# A nanobody against FlaF, substitution by substitution

The target was the flagellar biosynthesis regulator FlaF from Hyphomicrobiales.

Target sequence: MMYQFSYADILADDADDARARERQALDQAVALLQHAGERAAGSPEATKALDFTNDLWAFFIRDLAHPGNAMPDELRANLMSIGLGVMAECRRIALGESRDFASVAEICGIIRDGLN

Starting nanobody, numbered sequentially along the chain: EVQLLESGGGEVQPGGSLRLSCAASGSKLMLYAVSWYRQAPGKQREWVSTIVIFNRTNYAESVKGRFTISRDNAKNTLYLQMSSLRAEDTAVYYCARGRVPNPADDDEAAYWGQGTLVTVKP

All structures and effects were computed, with each effect judged from a predicted interface and nothing measured in a laboratory.

## CDR1 and CDR2 against the FlaF helices

The first round combined Met30Leu, Phe54Tyr, Arg56Lys and Arg99Ile in the nanobody. Met30 of CDR1 had rested on FlaF's Ser103, Glu106 and Ile107, and Phe54 of CDR2 on its Val86, Glu89, Ser103, Val104 and Ile107. Arg56 lay near the target's like-charged Arg92, while Arg99 of CDR3 grazed its Asn78. Computed binding fell sharply. The variant could not be placed reliably, and no single substitution could be blamed. The starting sequence remained the working design, meaning the best so far and the parent of the next round.

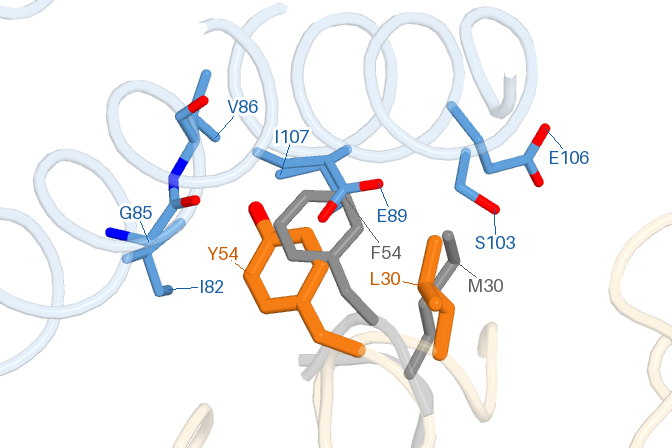
Phe54Tyr and Met30Leu near FlaF's Val86, Glu89, Glu106 and Ile107, with old side chains in gray, new ones in orange and target residues in blue. Dashes in these pictures mark polar contacts in a single prediction; a bond that most other predictions lack is treated as absent in the text.

Leu31Ala shortened a CDR1 side chain that had lain against the target's Ile82, Ile107 and Ile110. It was predicted to weaken binding. Alanine only brushed Ile82, although the nanobody's Met30 now reached FlaF's Ile110 and its framework Asn73 hydrogen-bonded to FlaF's Glu106. A methyl group was probably too small to cover the hydrophobic patch that leucine had spanned.

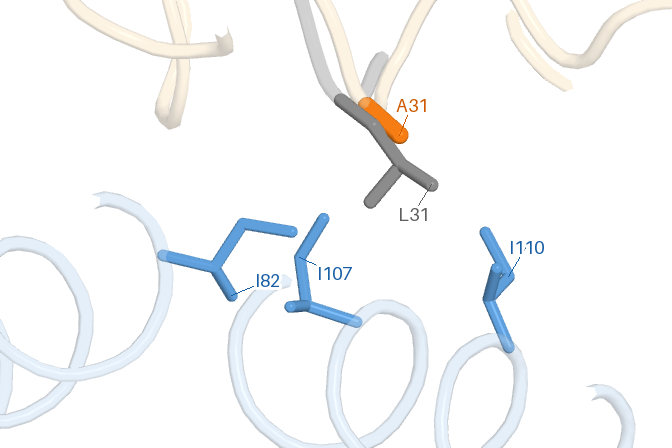
Leu31Ala beside the target's Ile82, Ile107 and Ile110.

The next round brought together Leu31Trp, Phe54Glu, Arg56Ser and Asn102Pro. Leu31 and Phe54 had shared the target's Ile107, Arg56 had been near its Arg92, and Asn102 of CDR3 had no regular partner. The modelled interface deteriorated severely, leaving no dependable arrangement of the two proteins. A carboxylate among nonpolar residues and near FlaF's Glu89 was a plausible cause, though it was not tested alone.

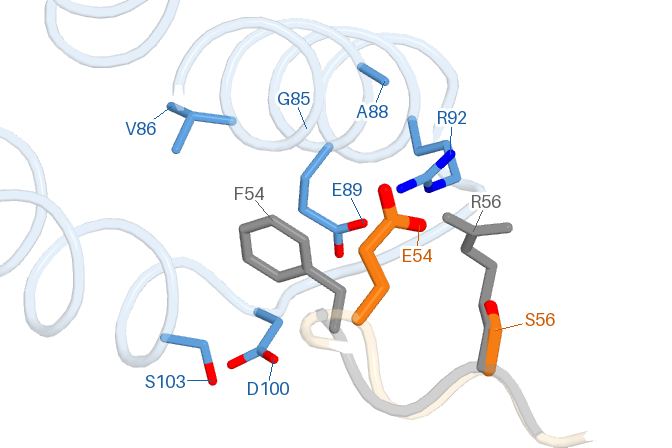
Phe54Glu and Arg56Ser, laid onto the earlier design's pose, with FlaF's Val86, Glu89 and Arg92.

Phe54Tyr was then made by itself, adding a hydroxyl to the ring that sat against the target's Val86, Val104 and Ile107. This was predicted to be very harmful, and the nanobody's position became uncertain. The site may have had neither room nor a hydrogen-bonding partner for the hydroxyl. This substitution alone could have accounted for the loss in the first round.

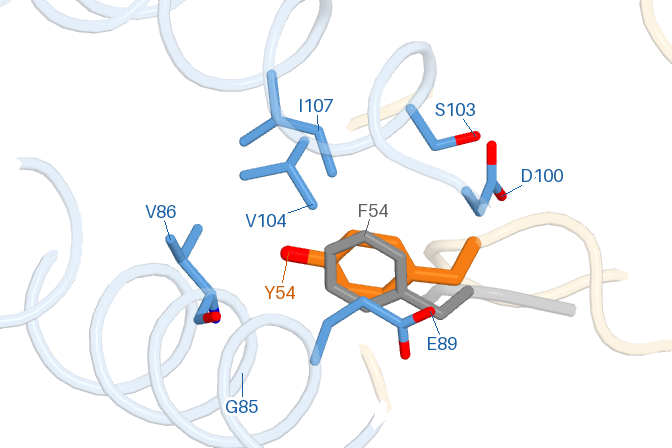
Phe54Tyr among FlaF's Val86, Glu89, Val104 and Ile107.

## CDR3 and its neighbouring loops

In CDR3, Pro101Ile replaced a residue that had leaned on the target's Ser81 and Ile82. Computed binding went down, and no trustworthy contacts could be assigned. Since isoleucine is also nonpolar, the loss suggested a role for proline's compact shape or its restraint of the backbone.

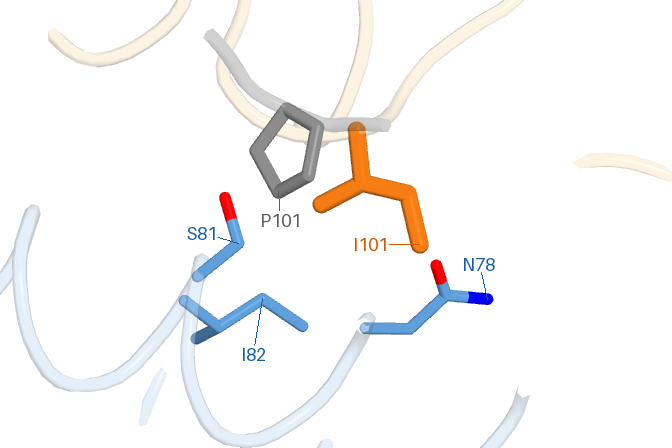
Pro101Ile with the target's Asn78, Ser81 and Ile82.

Lys28Phe, Phe54Ile, Arg99Tyr and Pro101Thr altered all three loops at once. Lys28 had touched FlaF's Ile110, Phe54 the patch around its Val104, Arg99 the edge of its Asn78, and Pro101 its Ser81 and Ile82. The set was expected to hurt badly. With no credible complex to inspect, the cause stayed open, although losing the flat phenyl ring and losing the proline were both reasonable suspects.

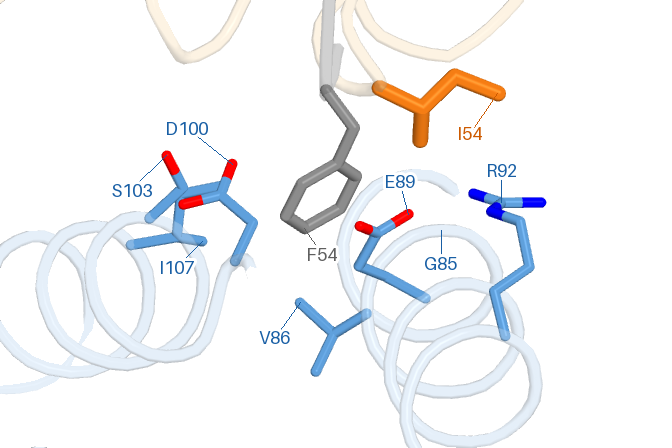
Phe54Ile, superimposed on the earlier design's pose, near FlaF's Val86, Glu89 and Ile107.

Another round joined Met30Phe to Arg99Lys, Ala104Ser and Asp107Phe in the nanobody. Only Met30 had been well engaged, on the target's Ser103, Glu106 and Ile107; Arg99 was marginal, and the other two had no lasting contact. The combination was predicted to weaken binding, and its placement was unresolved. A rigid ring may have fitted less easily than flexible methionine, but the CDR3 substitutions could also have contributed.

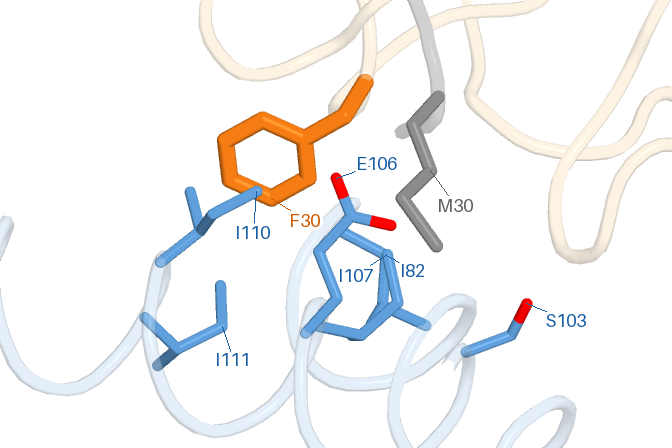
Met30Phe beside the target's Ser103, Glu106, Ile107 and Ile110.

Arg99His changed only the CDR3 residue that skimmed FlaF's Asn78. It was predicted to be harmless, with no real gain, and was not carried forward. Histidine made the same glancing contact, which suggested that arginine's length and charge added little here.

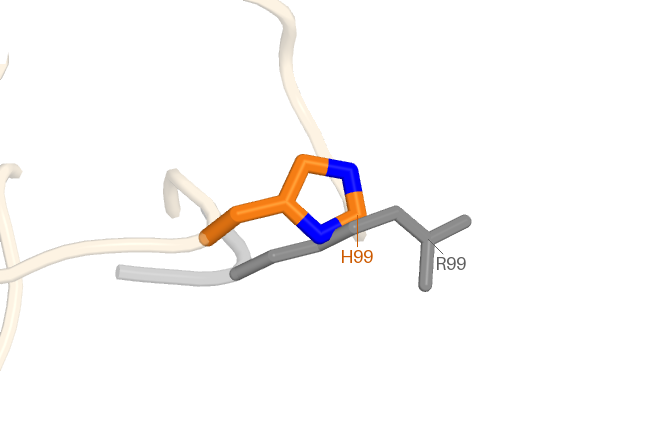
Arg99His in the nanobody, with no target residue close enough to be drawn.

## The site around FlaF's Val86 and Val104

Phe54His put a smaller, polar ring where phenylalanine had met the target's Val86, Glu89, Ser103, Val104 and Ile107. The modelled interface deteriorated, and the binding geometry was no longer well defined. Histidine kept a flat shape, but its ring nitrogens were probably a poor match for the valines and isoleucine.

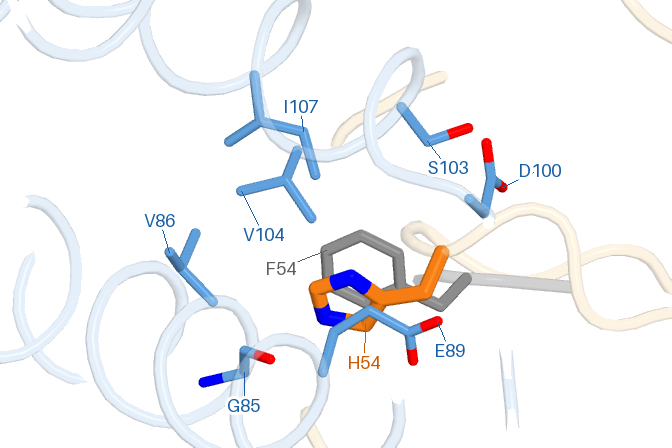
Phe54His with FlaF's Val86, Glu89, Val104 and Ile107.

Phe54Arg exchanged the same ring, a neighbour of the target's acidic Glu89, for a long cationic side chain. Computed binding dropped steeply. No reliable orientation emerged, so there was no evidence of a salt bridge. Like the tyrosine and histidine variants, this one implied that the site preferred an unadorned hydrocarbon surface despite the charge nearby.

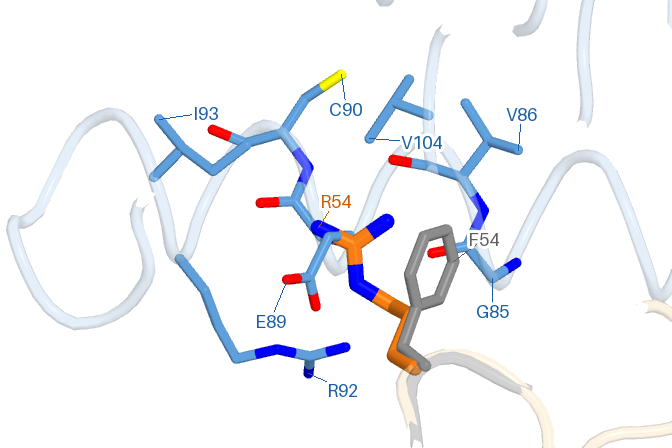
Phe54Arg, laid onto the earlier design's pose, near FlaF's Val86, Glu89, Arg92 and Val104.

## The surfaces around FlaF's Ser81 and Ile107

Pro103Tyr changed a CDR3 residue that had no consistent contact with FlaF. It was predicted to strengthen binding and entered the working design. The tyrosine found no steady partner either, but its neighbours rearranged. The nanobody's Pro101 now lay against the target's Asn78 and traded its packing on Ser81 for a backbone hydrogen bond to that serine, while Asn102 of the same loop hydrogen-bonded to the serine's backbone. The benefit seemed indirect, perhaps because removing a proline let the loop settle differently.

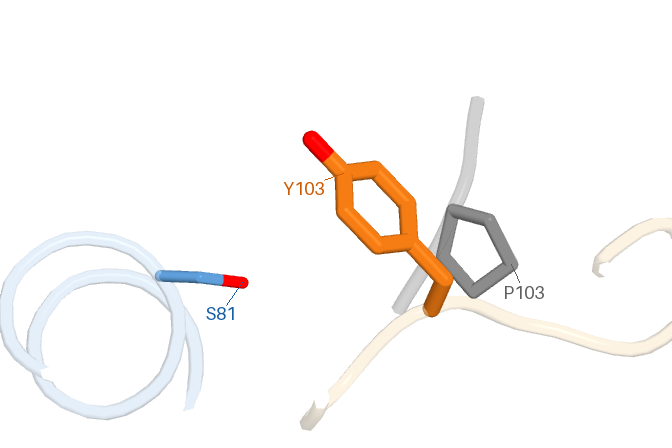
The nanobody's Pro103Tyr with the target's Ser81.

Met30Ile placed a branched side chain where methionine had covered FlaF's Ser103, Glu106 and Ile107. Computed binding stayed about level, so the working design kept methionine. Isoleucine held on to Glu106 and Ile107 but not Ser103, a contact that therefore appeared dispensable.

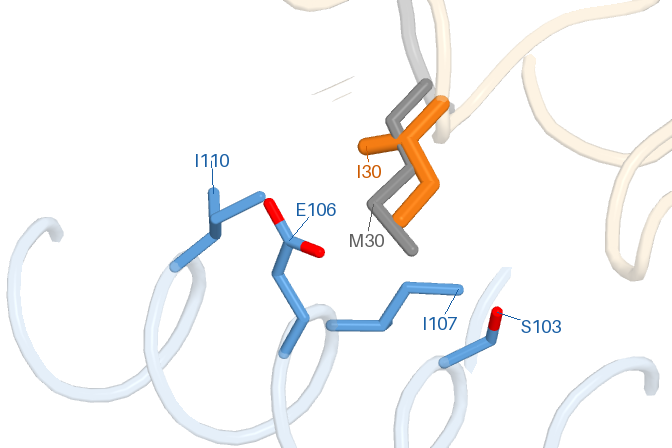
Met30Ile against FlaF's Ser103, Glu106 and Ile107.

Met30Ile then returned alongside Lys28Pro, Ile53Thr and Asp106Gly. Methionine again began on the helix bearing FlaF's Glu106, with Lys28 on the target's Ile110 and Ile53 of CDR2 on its Ile107; the nanobody's Asp106 had no fixed partner. The modelled interface improved, and all four substitutions were kept. Pro28 and Thr53 retained their predecessors' partners, Ile30 behaved as before, and Asn102 eased away from FlaF's Ser81. These contacts did not explain the gain. Altered loop flexibility was possible, but no one substitution could be credited.

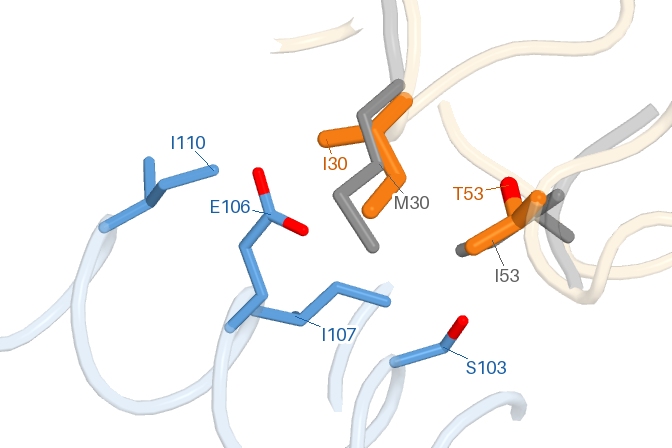
Met30Ile and Ile53Thr near the target's Ser103, Glu106, Ile107 and Ile110.

Thr53Pro, Asn58Asp, Val100Pro and Gly106Pro followed. Thr53 had sat on the target's Ile107 and Val100 had just reached its Ser81, while the other two made no persistent contact. Together they were predicted to weaken binding greatly. The nanobody shifted: Pro100 pressed against FlaF's Ser81 and Leu31 reached its Ile111, but Pro53 nearly left Ile107. Pro101 lost both the target's Asn78 and the hydrogen bond to Ser81, and Asn73 stopped packing against FlaF's Glu106. The added prolines may have held the loops in less suitable shapes.

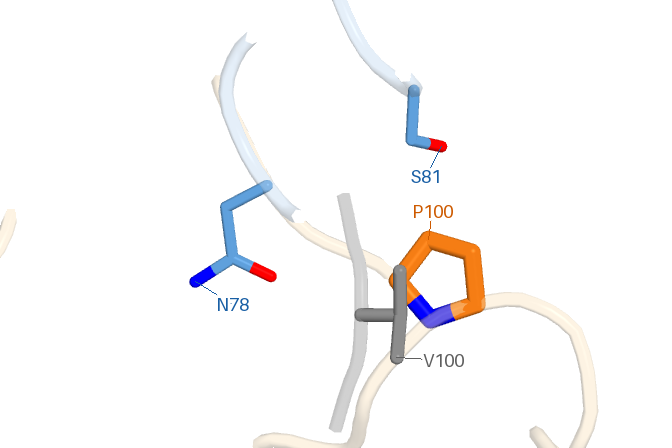
Val100Pro beside FlaF's Asn78 and Ser81.

## The patch between FlaF's Ile82 and Ile107

Asn102Val replaced a polar CDR3 residue that by then only skirted the target's Ser81. Computed binding went up, and valine joined the working design. It nestled against FlaF's Ile82, Gly85 and Ile107, bridging two helical stretches. Because glycine has no side chain, Gly85 probably left a hollow suited to a small nonpolar group. The nanobody's Pro101 and Tyr103 also settled on Ser81, and its Asn55 hydrogen-bonded to the target's Asp100. Meanwhile Ile30 gave up FlaF's Ile107 and Leu31 its Ile82, both now touched by the valine.

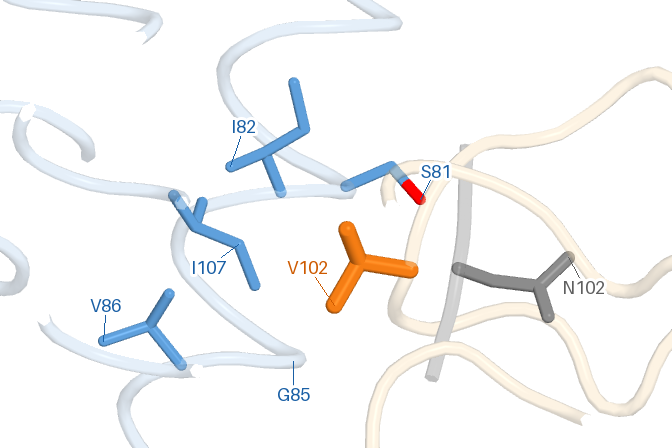
Asn102Val among the target's Ser81, Ile82, Gly85 and Ile107.

The next round combined Ile30Val, Leu31Tyr, Val100Gly and Tyr103Lys. Ile30 had been on FlaF's Ser103 and Glu106, Leu31 on its Ile107, and Val100 at the fringe of its Ser81, while Tyr103 now lay across the target's Ser81, Leu84 and Gly85. The result was predicted to be highly harmful, and the complex had no settled geometry. Crowding at position 31, a looser CDR3 or loss of the Tyr103 ring might each have played a part.

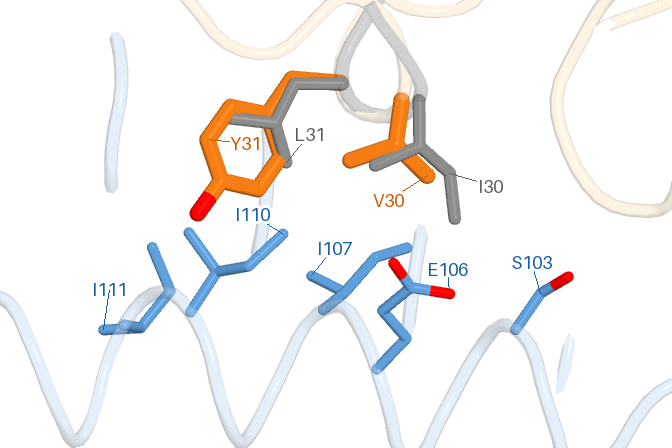
Leu31Tyr and Ile30Val, overlaid on the earlier design's pose, with FlaF's Glu106, Ile107 and Ile110.

Val102Tyr enlarged the residue seated on the target's Ile82, Gly85 and Ile107. The modelled interface deteriorated markedly. Tyrosine kept only Gly85, and although CDR1 recovered its earlier contacts with the isoleucines, Asn55 lost its hydrogen bond to FlaF's Asp100. Pro101 and Tyr103 also lost their packing against the target's Ser81 and Gly85, respectively. The ring was probably too large for the space that valine had filled.

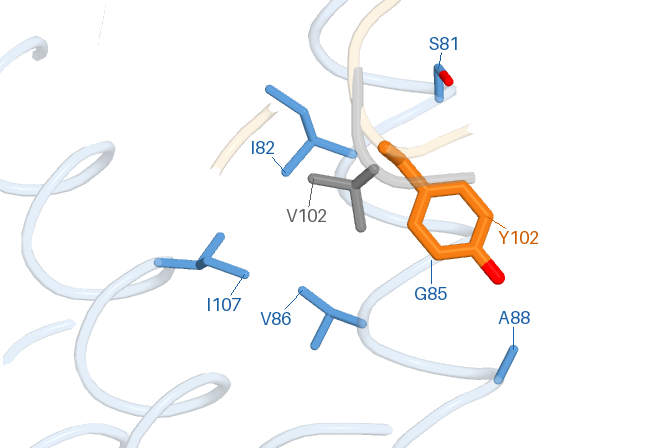
Val102Tyr with FlaF's Ile82, Gly85 and Ile107.

Leu31Pro altered the CDR1 leucine resting on the target's Ile107. It was expected to hurt considerably and was not kept. The nanobody moved, bringing Pro31 onto FlaF's Ser81 and Ile82, and Ile30 onto its Ile82 and Ile107. In exchange, Pro28, Ile30 and Thr53 parted from the target's Ile110, Glu106 and Ile107, respectively. As with alanine, a shorter reach probably mattered, and proline may also have distorted the loop.

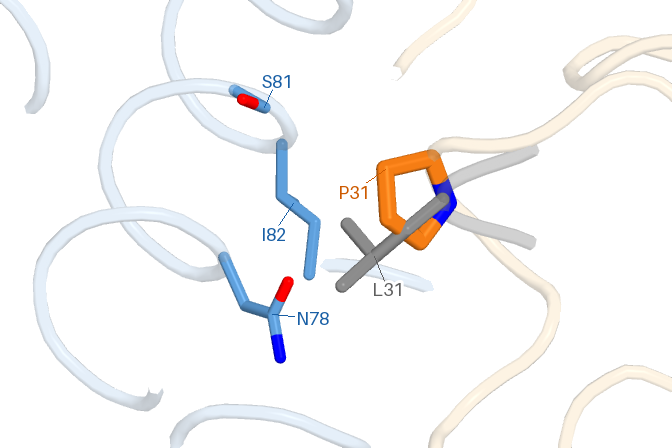
Leu31Pro, with the old nanobody laid onto the new pose, near FlaF's Asn78, Ser81 and Ile82.

## The interface as a whole

The best design carried Lys28Pro, Met30Ile, Ile53Thr, Asn102Val, Pro103Tyr and Asp106Gly. Its predicted binding was far stronger than that of the starting nanobody, and its interface was modelled with confidence.

Final sequence: EVQLLESGGGEVQPGGSLRLSCAASGSPLILYAVSWYRQAPGKQREWVSTIVTFNRTNYAESVKGRFTISRDNAKNTLYLQMSSLRAEDTAVYYCARGRVPVYADGDEAAYWGQGTLVTVKP

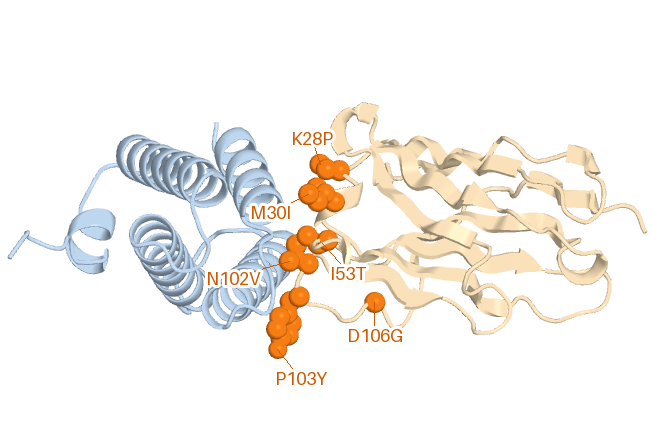
The whole final complex, with FlaF in pale blue, the nanobody in pale orange and side chains that differ from the start as orange spheres.

The predictions favored a binder that covered FlaF's helical surface around Ile82, Val104 and Ile107 with closely fitted nonpolar side chains. In the nanobody, that meant phenylalanine at 54, leucine at 31, proline at 101 and a compact valine at 102. Tyrosine was preferred to proline at 103, where it eventually covered the target's Ser81, Leu84 and Gly85. Position 30 accepted methionine or isoleucine and position 99 arginine or histidine, whereas Pro28, Thr53 and Gly106 were supported only as part of a group.

Polar contacts bordered this core. The nanobody's Asn55, Asn73 and Pro101 backbone hydrogen-bonded to FlaF's Asp100, Glu106 and Ser81, respectively, and its Arg56 formed a salt bridge with the target's Glu89 while remaining near Arg92. Their separate contributions were not tested.

The predictions argued against polar or charged groups at nanobody position 54, even an added hydroxyl, and against a shortened side chain at 31, isoleucine at 101 or a bulky ring at 102. Less certainly, they also discouraged adding several prolines to the binding loops at once.